# Substitutions in a minibinder against sarcosine oxidase subunit gamma

The target, sarcosine oxidase subunit gamma from Sphingomonadales: MCDVPAETAPASSLPRSRPLDGEAPRRIGAWQLAPRPHQRIRLARSRDPLAIPGALYRGPGELLLLAHDAEIPAAAQLHDMSAAFCCVDLTGPDPLAAIGLGNLEPLAPGDSLTTRLADIRVTLCGTSDGLLLITESHSADWLWNWLLARLAVA

The starting binder, 92 residues long: MRRLSRRERRIKRILIRRFRRHARIDKRYIKQIKDEEDREELEDLHDFGVELFEDAAEEDNLDDMAFQVQEMKNNGYYIRDILREDRERQRQ

Backbone model:
Amino acid sequence: MCDVPAETAPASSLPRSRPLDGEAPRRIGAWQLAPRPHQRIRLARSRDPLAIPGALYRGPGELLLLAHDAEIPAAAQLHDMSAAFCCVDLTGPDPLAAIGLGNLEPLAPGDSLTTRLADIRVTLCGTSDGLLLITESHSADWLWNWLLARLAVA
Amino acid sequence: MRRLSRRERRIKRILIRRFRRHARIDKRYIKQIKDEEDREELEDLHDFGVELFEDAAEEDNLDDMAFQVQEMKNNGYYIRDILREDRERQRQ
């Protein structure tokens, strides 16, 4: 799911200015940290439990959808929230340990977990060469700088 | 079936107050958005969040209530971003 070519959000659904606009990939030792621009993200919410293949668990009654072709149950309320979230790709070995979560089992590609990192809520998804990190746009600059500092001492 | 303790009832009241404050502020900002499509989309997002909070409160699920308080707070940041850009478009 996270390794499928990212579906790009339509230009009309994105704010004109986004966090991390213009940030280039940064290499820190064995790792690369890069913004993932234009990732389409839909929020699926339901009163009842939802099962959507490839969805990322965010919290009670809330899933994040990255793939455009995900089949959506009729009971789900959908919102294109691409502008509300910001995505960062971490490429390199042992990515959970690199960011201080080495006590957790590795995330296989497509597996995900939502947890607190850097005092903010972050959804993590395994990719074939690392980890995708998703956070609310208002927290993105904080997360970016925290990750740079953390990787510098990993 | 389990009755809430005195401490838990106090926590529930606090969560209700916090949620209502965030929701009221968010609704005030949504009403200022001139773009009808954006306003209606945010109204739907907001109203469903209210339903989820009310469901959690009816079940005395304090953890889910707290999650929805944070979500309404997060919605506030997103709503303000949309409103800022809406206003910039209207100045052009």

The site on the target is rich in arginine, including R45, R47, R58, R116 and R121. Among these lie the acidic E62 and E136, along with packing surfaces around P60, H79 and M81. The binder meets this site with its second and third helices.

All structures and outcomes here are computed, so experiments might tell a different story. Each mutant is made from, and compared with, the best design so far, called the working design.

## E to K at position 51

What happens when this helix 2 side chain turns from negative to positive?

Predicted binding is much weaker. E51 forms a salt bridge with target R47, and lysine would probably repel that arginine. The mutant cannot be placed reliably on the target, so its contacts are unknown. E51 stays.

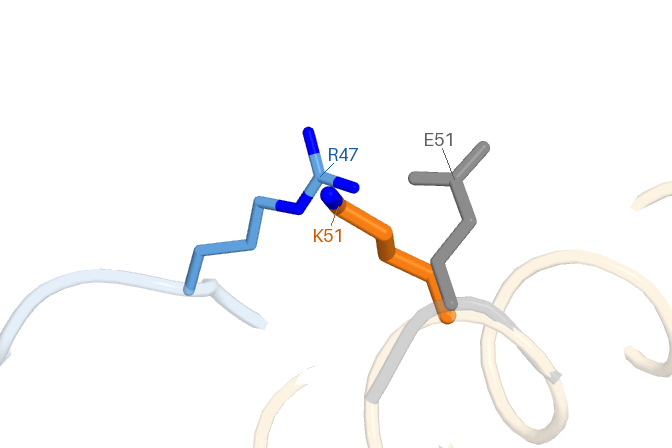
E to K at position 51, overlaid on the earlier pose, with the old side chain gray, the new one orange and target R47 blue. Only one of the repeated predictions is pictured each time, with dashes for its possible hydrogen bonds; some don't hold up in repeat predictions, and the text doesn't count them.

## N to S at position 74

How does a smaller polar residue fare here in helix 3?

The substitution is predicted to be beneficial, and S74 joins the working design. Asparagine hydrogen-bonds to target E136 and presses against it, while serine keeps only the bond. Binder F67 also loses contact with target R121. The shorter side chain may make the same bond with less crowding.

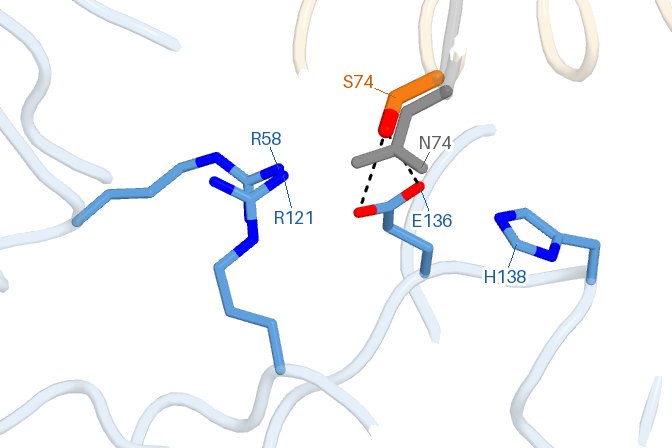
N to S at position 74, with target R58, R121, E136 and H138.

## F to A at position 48

What comes of trimming this helix 2 side chain to a methyl group?

The calculation strongly disfavors it, and F48 is kept. The ring lies against target R45, S46 and Q77, a stretch that alanine is probably too small to cover. No dependable bound arrangement emerges for the mutant.

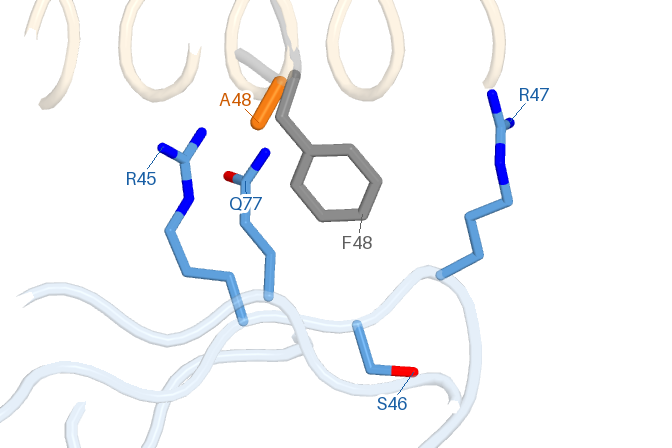
F to A at position 48, overlaid on the earlier pose, with target R45, S46, R47 and Q77.

## Q to E at position 70

Does it matter whether this helix 3 residue is an amide or an acid?

Yes, predicted binding is stronger with the acid, and E70 is carried forward alongside S74. Glutamine only grazes target R121, whereas glutamate rests against it and forms salt bridges with both R116 and R121. Matching their positive charge likely explains the gain. Binder Q92 also picks up a hydrogen bond to target R16.

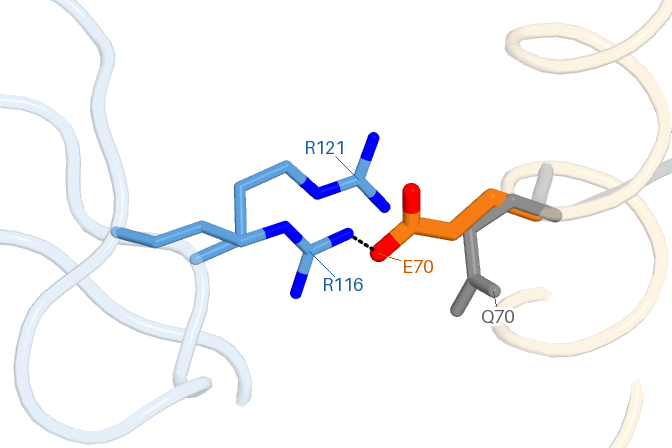
Q to E at position 70, with target R116 and R121.

## D to E at position 44

What does lengthening this helix 2 acid do?

It is predicted to be neutral, so D44 remains. A backbone hydrogen bond with target Q77 gives way to packing against target H79, and binder Q92 loses its bond to target R16. The gain and losses may roughly cancel.

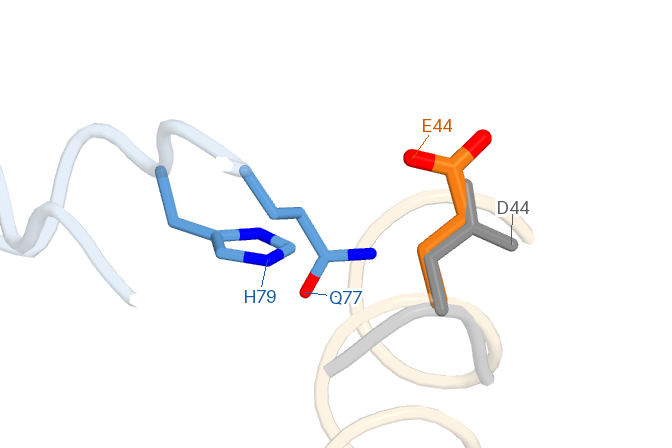
D to E at position 44, with target Q77 and H79.

## Y to S at position 77

Can serine stand in for this helix 3 tyrosine?

The mutant is disfavored by the calculation, and Y77 stays. Both residues touch target H138, so the contacts alone do not explain the result. The aromatic ring may offer the histidine a broader surface.

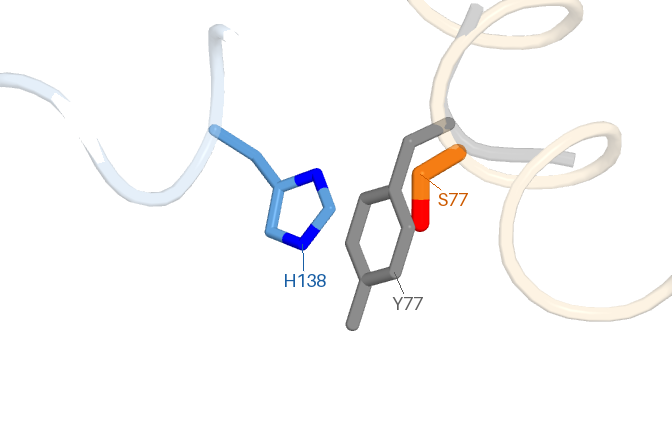
Y to S at position 77, with target H138.

## L to P at position 45

How does proline compare with leucine in helix 2?

It is predicted to be highly deleterious and is dropped. The backbone hydrogen bond to target R45 and the packing against H79 persist, but contact with target M81 disappears. Elsewhere, binder E41, F48 and F67 lose contacts while Q68 and I82 gain them. Lost nonpolar packing is a plausible cause, and proline may also distort the helix.

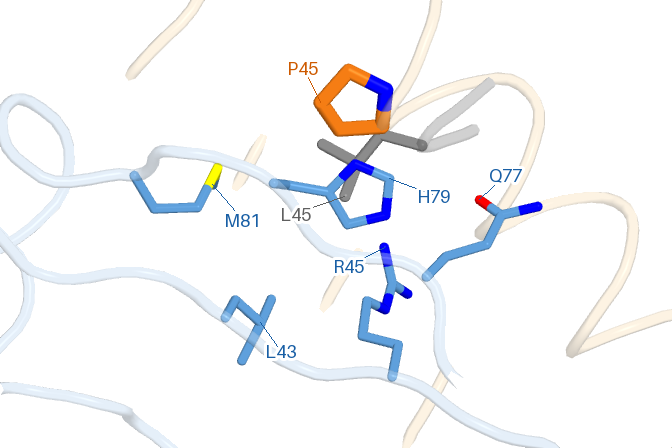
L to P at position 45, with target L43, R45, Q77, H79 and M81.

## E to Y at position 51

What if an uncharged aromatic residue takes this helix 2 position?

Predicted binding is about the same, and the working design keeps E51. The salt bridge to target R47 is replaced by tyrosine packing against that arginine, which may compensate. Binder D55 also gains packing with R47, while binder F48, F67 and Q92 lose contacts.

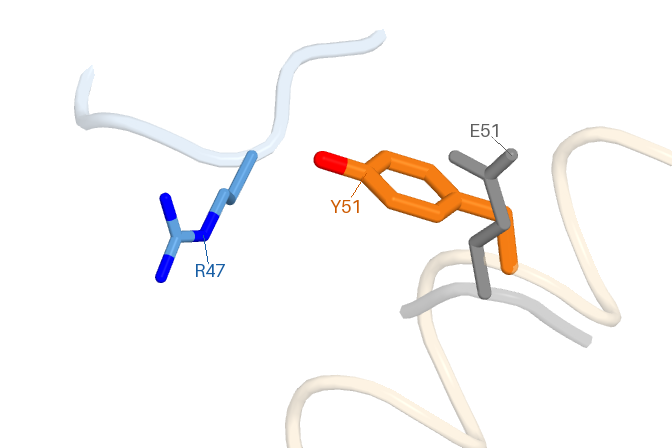
E to Y at position 51, with target R47.

## E to Y at position 71

How does the same exchange play out in helix 3?

Here it is strongly disfavored by the calculation, so E71 stays. Glutamate forms salt bridges with target R58 and R121, despite lying near the target's acidic E62 and E136. Tyrosine instead lies against target L43, R45 and E62 and hydrogen-bonds to R45. Binder E70 and S74 also lose contacts with target R121. New contacts, here and elsewhere, apparently cannot replace the charge pairing.

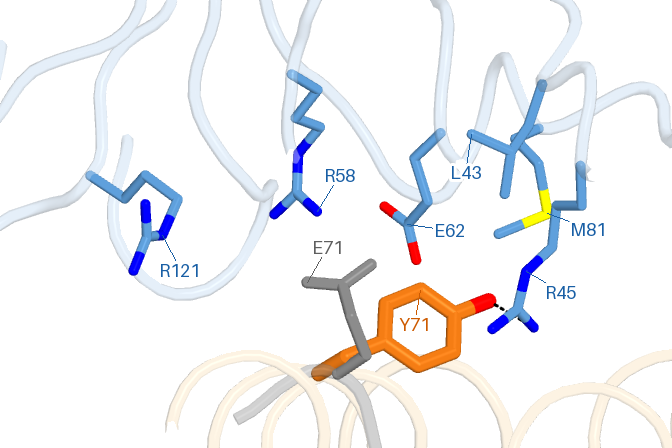
E to Y at position 71, with target L43, R45, R58, E62, M81 and R121.

## F to W at position 67

What does a larger ring do at this point in helix 3?

The substitution is predicted to be neutral and is not adopted. Phenylalanine covers target R58, G59, P60 and E62, and tryptophan covers much the same patch, trading E62 for R121. Either ring seems to fit.

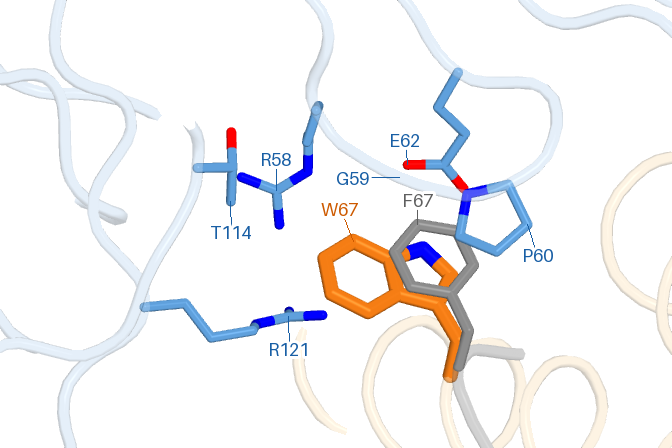
F to W at position 67, with target R58, G59, P60, E62, T114 and R121.

## E to R at position 70

What follows from putting a long, basic side chain here in helix 3?

Predicted binding is far weaker, and E70 is retained. The glutamate pairs with target R116 and R121, both of which an arginine would be expected to repel. This remains an inference, because the mutant has no trustworthy modelled placement.

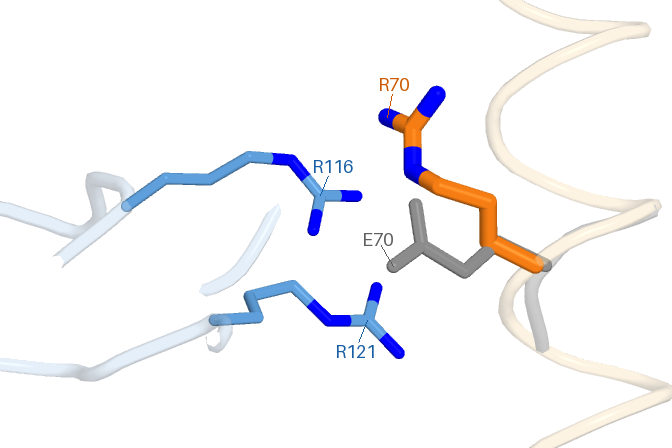
E to R at position 70, overlaid on the earlier pose, with target R116 and R121.

## F to L at position 67

Is leucine interchangeable with this helix 3 phenylalanine?

No, it is predicted to be severely deleterious, and F67 stays. Leucine reaches only target P60, giving up R58, G59 and E62, and binder S74 loses a hydrogen bond it makes to target R121 in the working design. Taken with the tryptophan result, this suggests that the patch needs a broad, flat side chain.

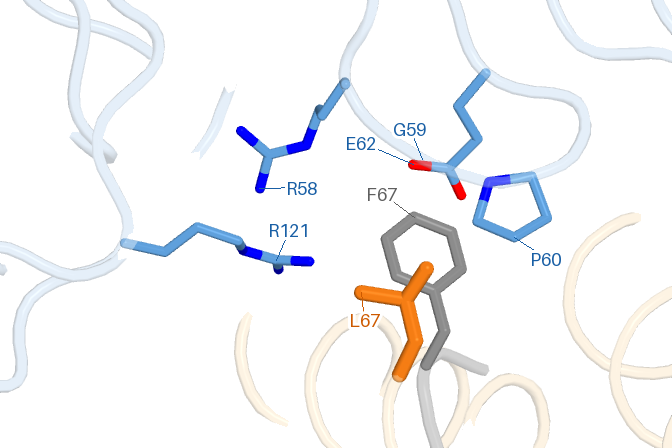
F to L at position 67, with target R58, G59, P60, E62 and R121.

## E to D at position 51

Does the length of this helix 2 acid matter?

The calculation favors neither length, so E51 remains. Aspartate still forms the salt bridge with target R47, which probably explains the tolerance. Binder E85 gains packing against target R16 without evident benefit.

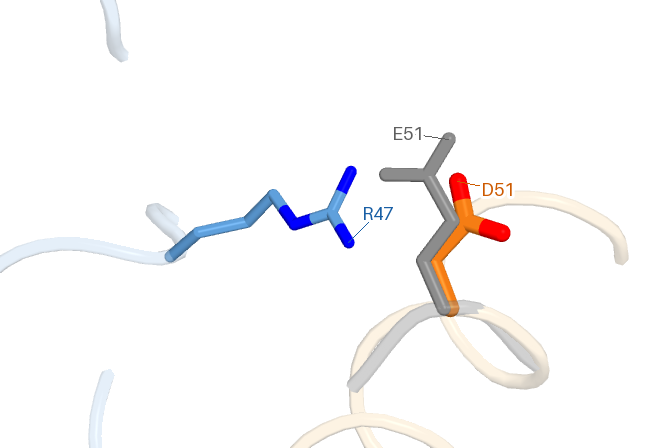
E to D at position 51, with target R47.

## L to S at position 45

What happens when this helix 2 residue becomes small and polar?

The mutant has much weaker predicted binding and is set aside. Serine keeps the backbone bond to target R45 and the contact with H79, and even adds a hydrogen bond to R45. However, it no longer reaches target M81, and binder Q92 loses its bond to target R16. Proline also loses M81, which points to the value of leucine's nonpolar reach.

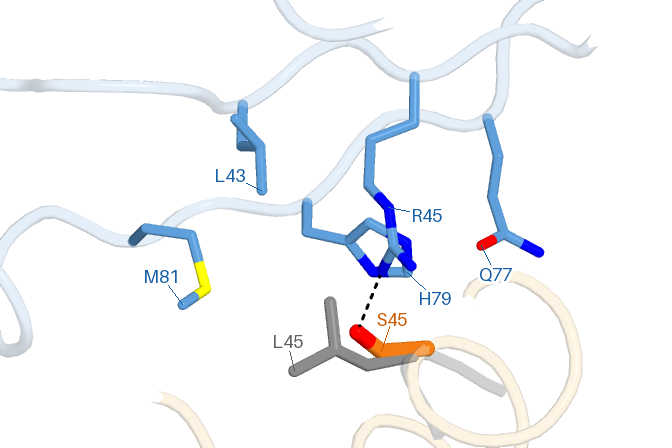
L to S at position 45, with target L43, R45, Q77, H79 and M81.

## E to S at position 71

How does a short, uncharged residue compare with this helix 3 glutamate?

Serine is predicted to be deleterious, though less so than tyrosine, and E71 is kept. It removes the negative charge near target E62 and E136 but forfeits the salt bridges to R58 and R121, only brushing E62 and R121. Binder F67 and Q68 gain contacts, while S74 and Q92 lose hydrogen bonds. The bridges appear to outweigh any nearby repulsion.

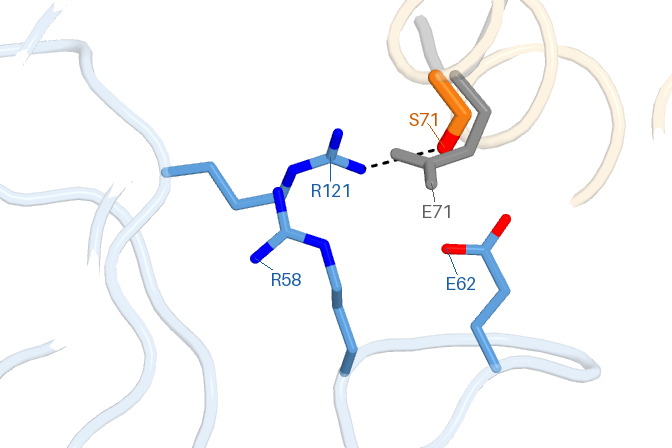
E to S at position 71, with target R58, E62 and R121.

## The resulting design

Which design comes out best overall?

It carries N to S at position 74 and Q to E at position 70. Its predicted binding is much stronger than that of the starting binder, and its interface is modelled with confidence.

Its sequence: MRRLSRRERRIKRILIRRFRRHARIDKRYIKQIKDEEDREELEDLHDFGVELFEDAAEEDNLDDMAFQVEEMKSNGYYIRDILREDRERQRQ

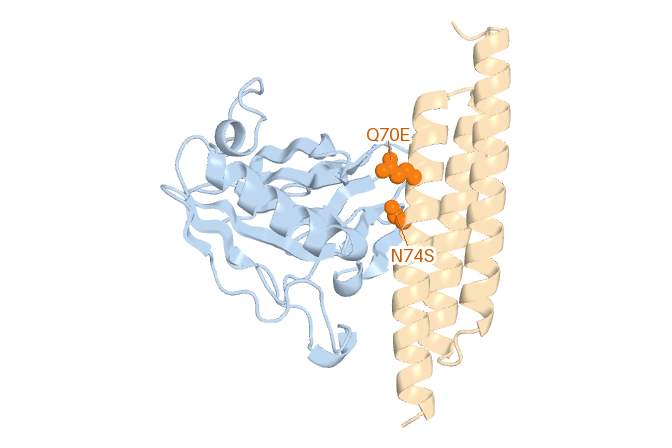
The whole complex, with the target pale blue, the binder pale orange and the substituted side chains S74 and E70 as orange spheres.

## What does this target want from a binder?

The predictions favor acids facing the target's arginines: binder E70 against R116 and R121, and binder E71 against R58 and R121. Binder position 51, opposite target R47, is more tolerant and accepts glutamate, aspartate or tyrosine. At binder position 74, a small serine is preferred to asparagine for hydrogen bonding with target E136.

They also favor substantial packing side chains on the binder: L45 against target H79 and M81, F48 along target R45 to R47 and Q77, phenylalanine or tryptophan at position 67 over target R58 to P60, and Y77 beside target H138.

The calculations argue against positive charge at binder positions 51 and 70, smaller side chains at 48, 67 and 77, proline or serine at 45, and giving up the acid at 71, even when the replacement brings new contacts.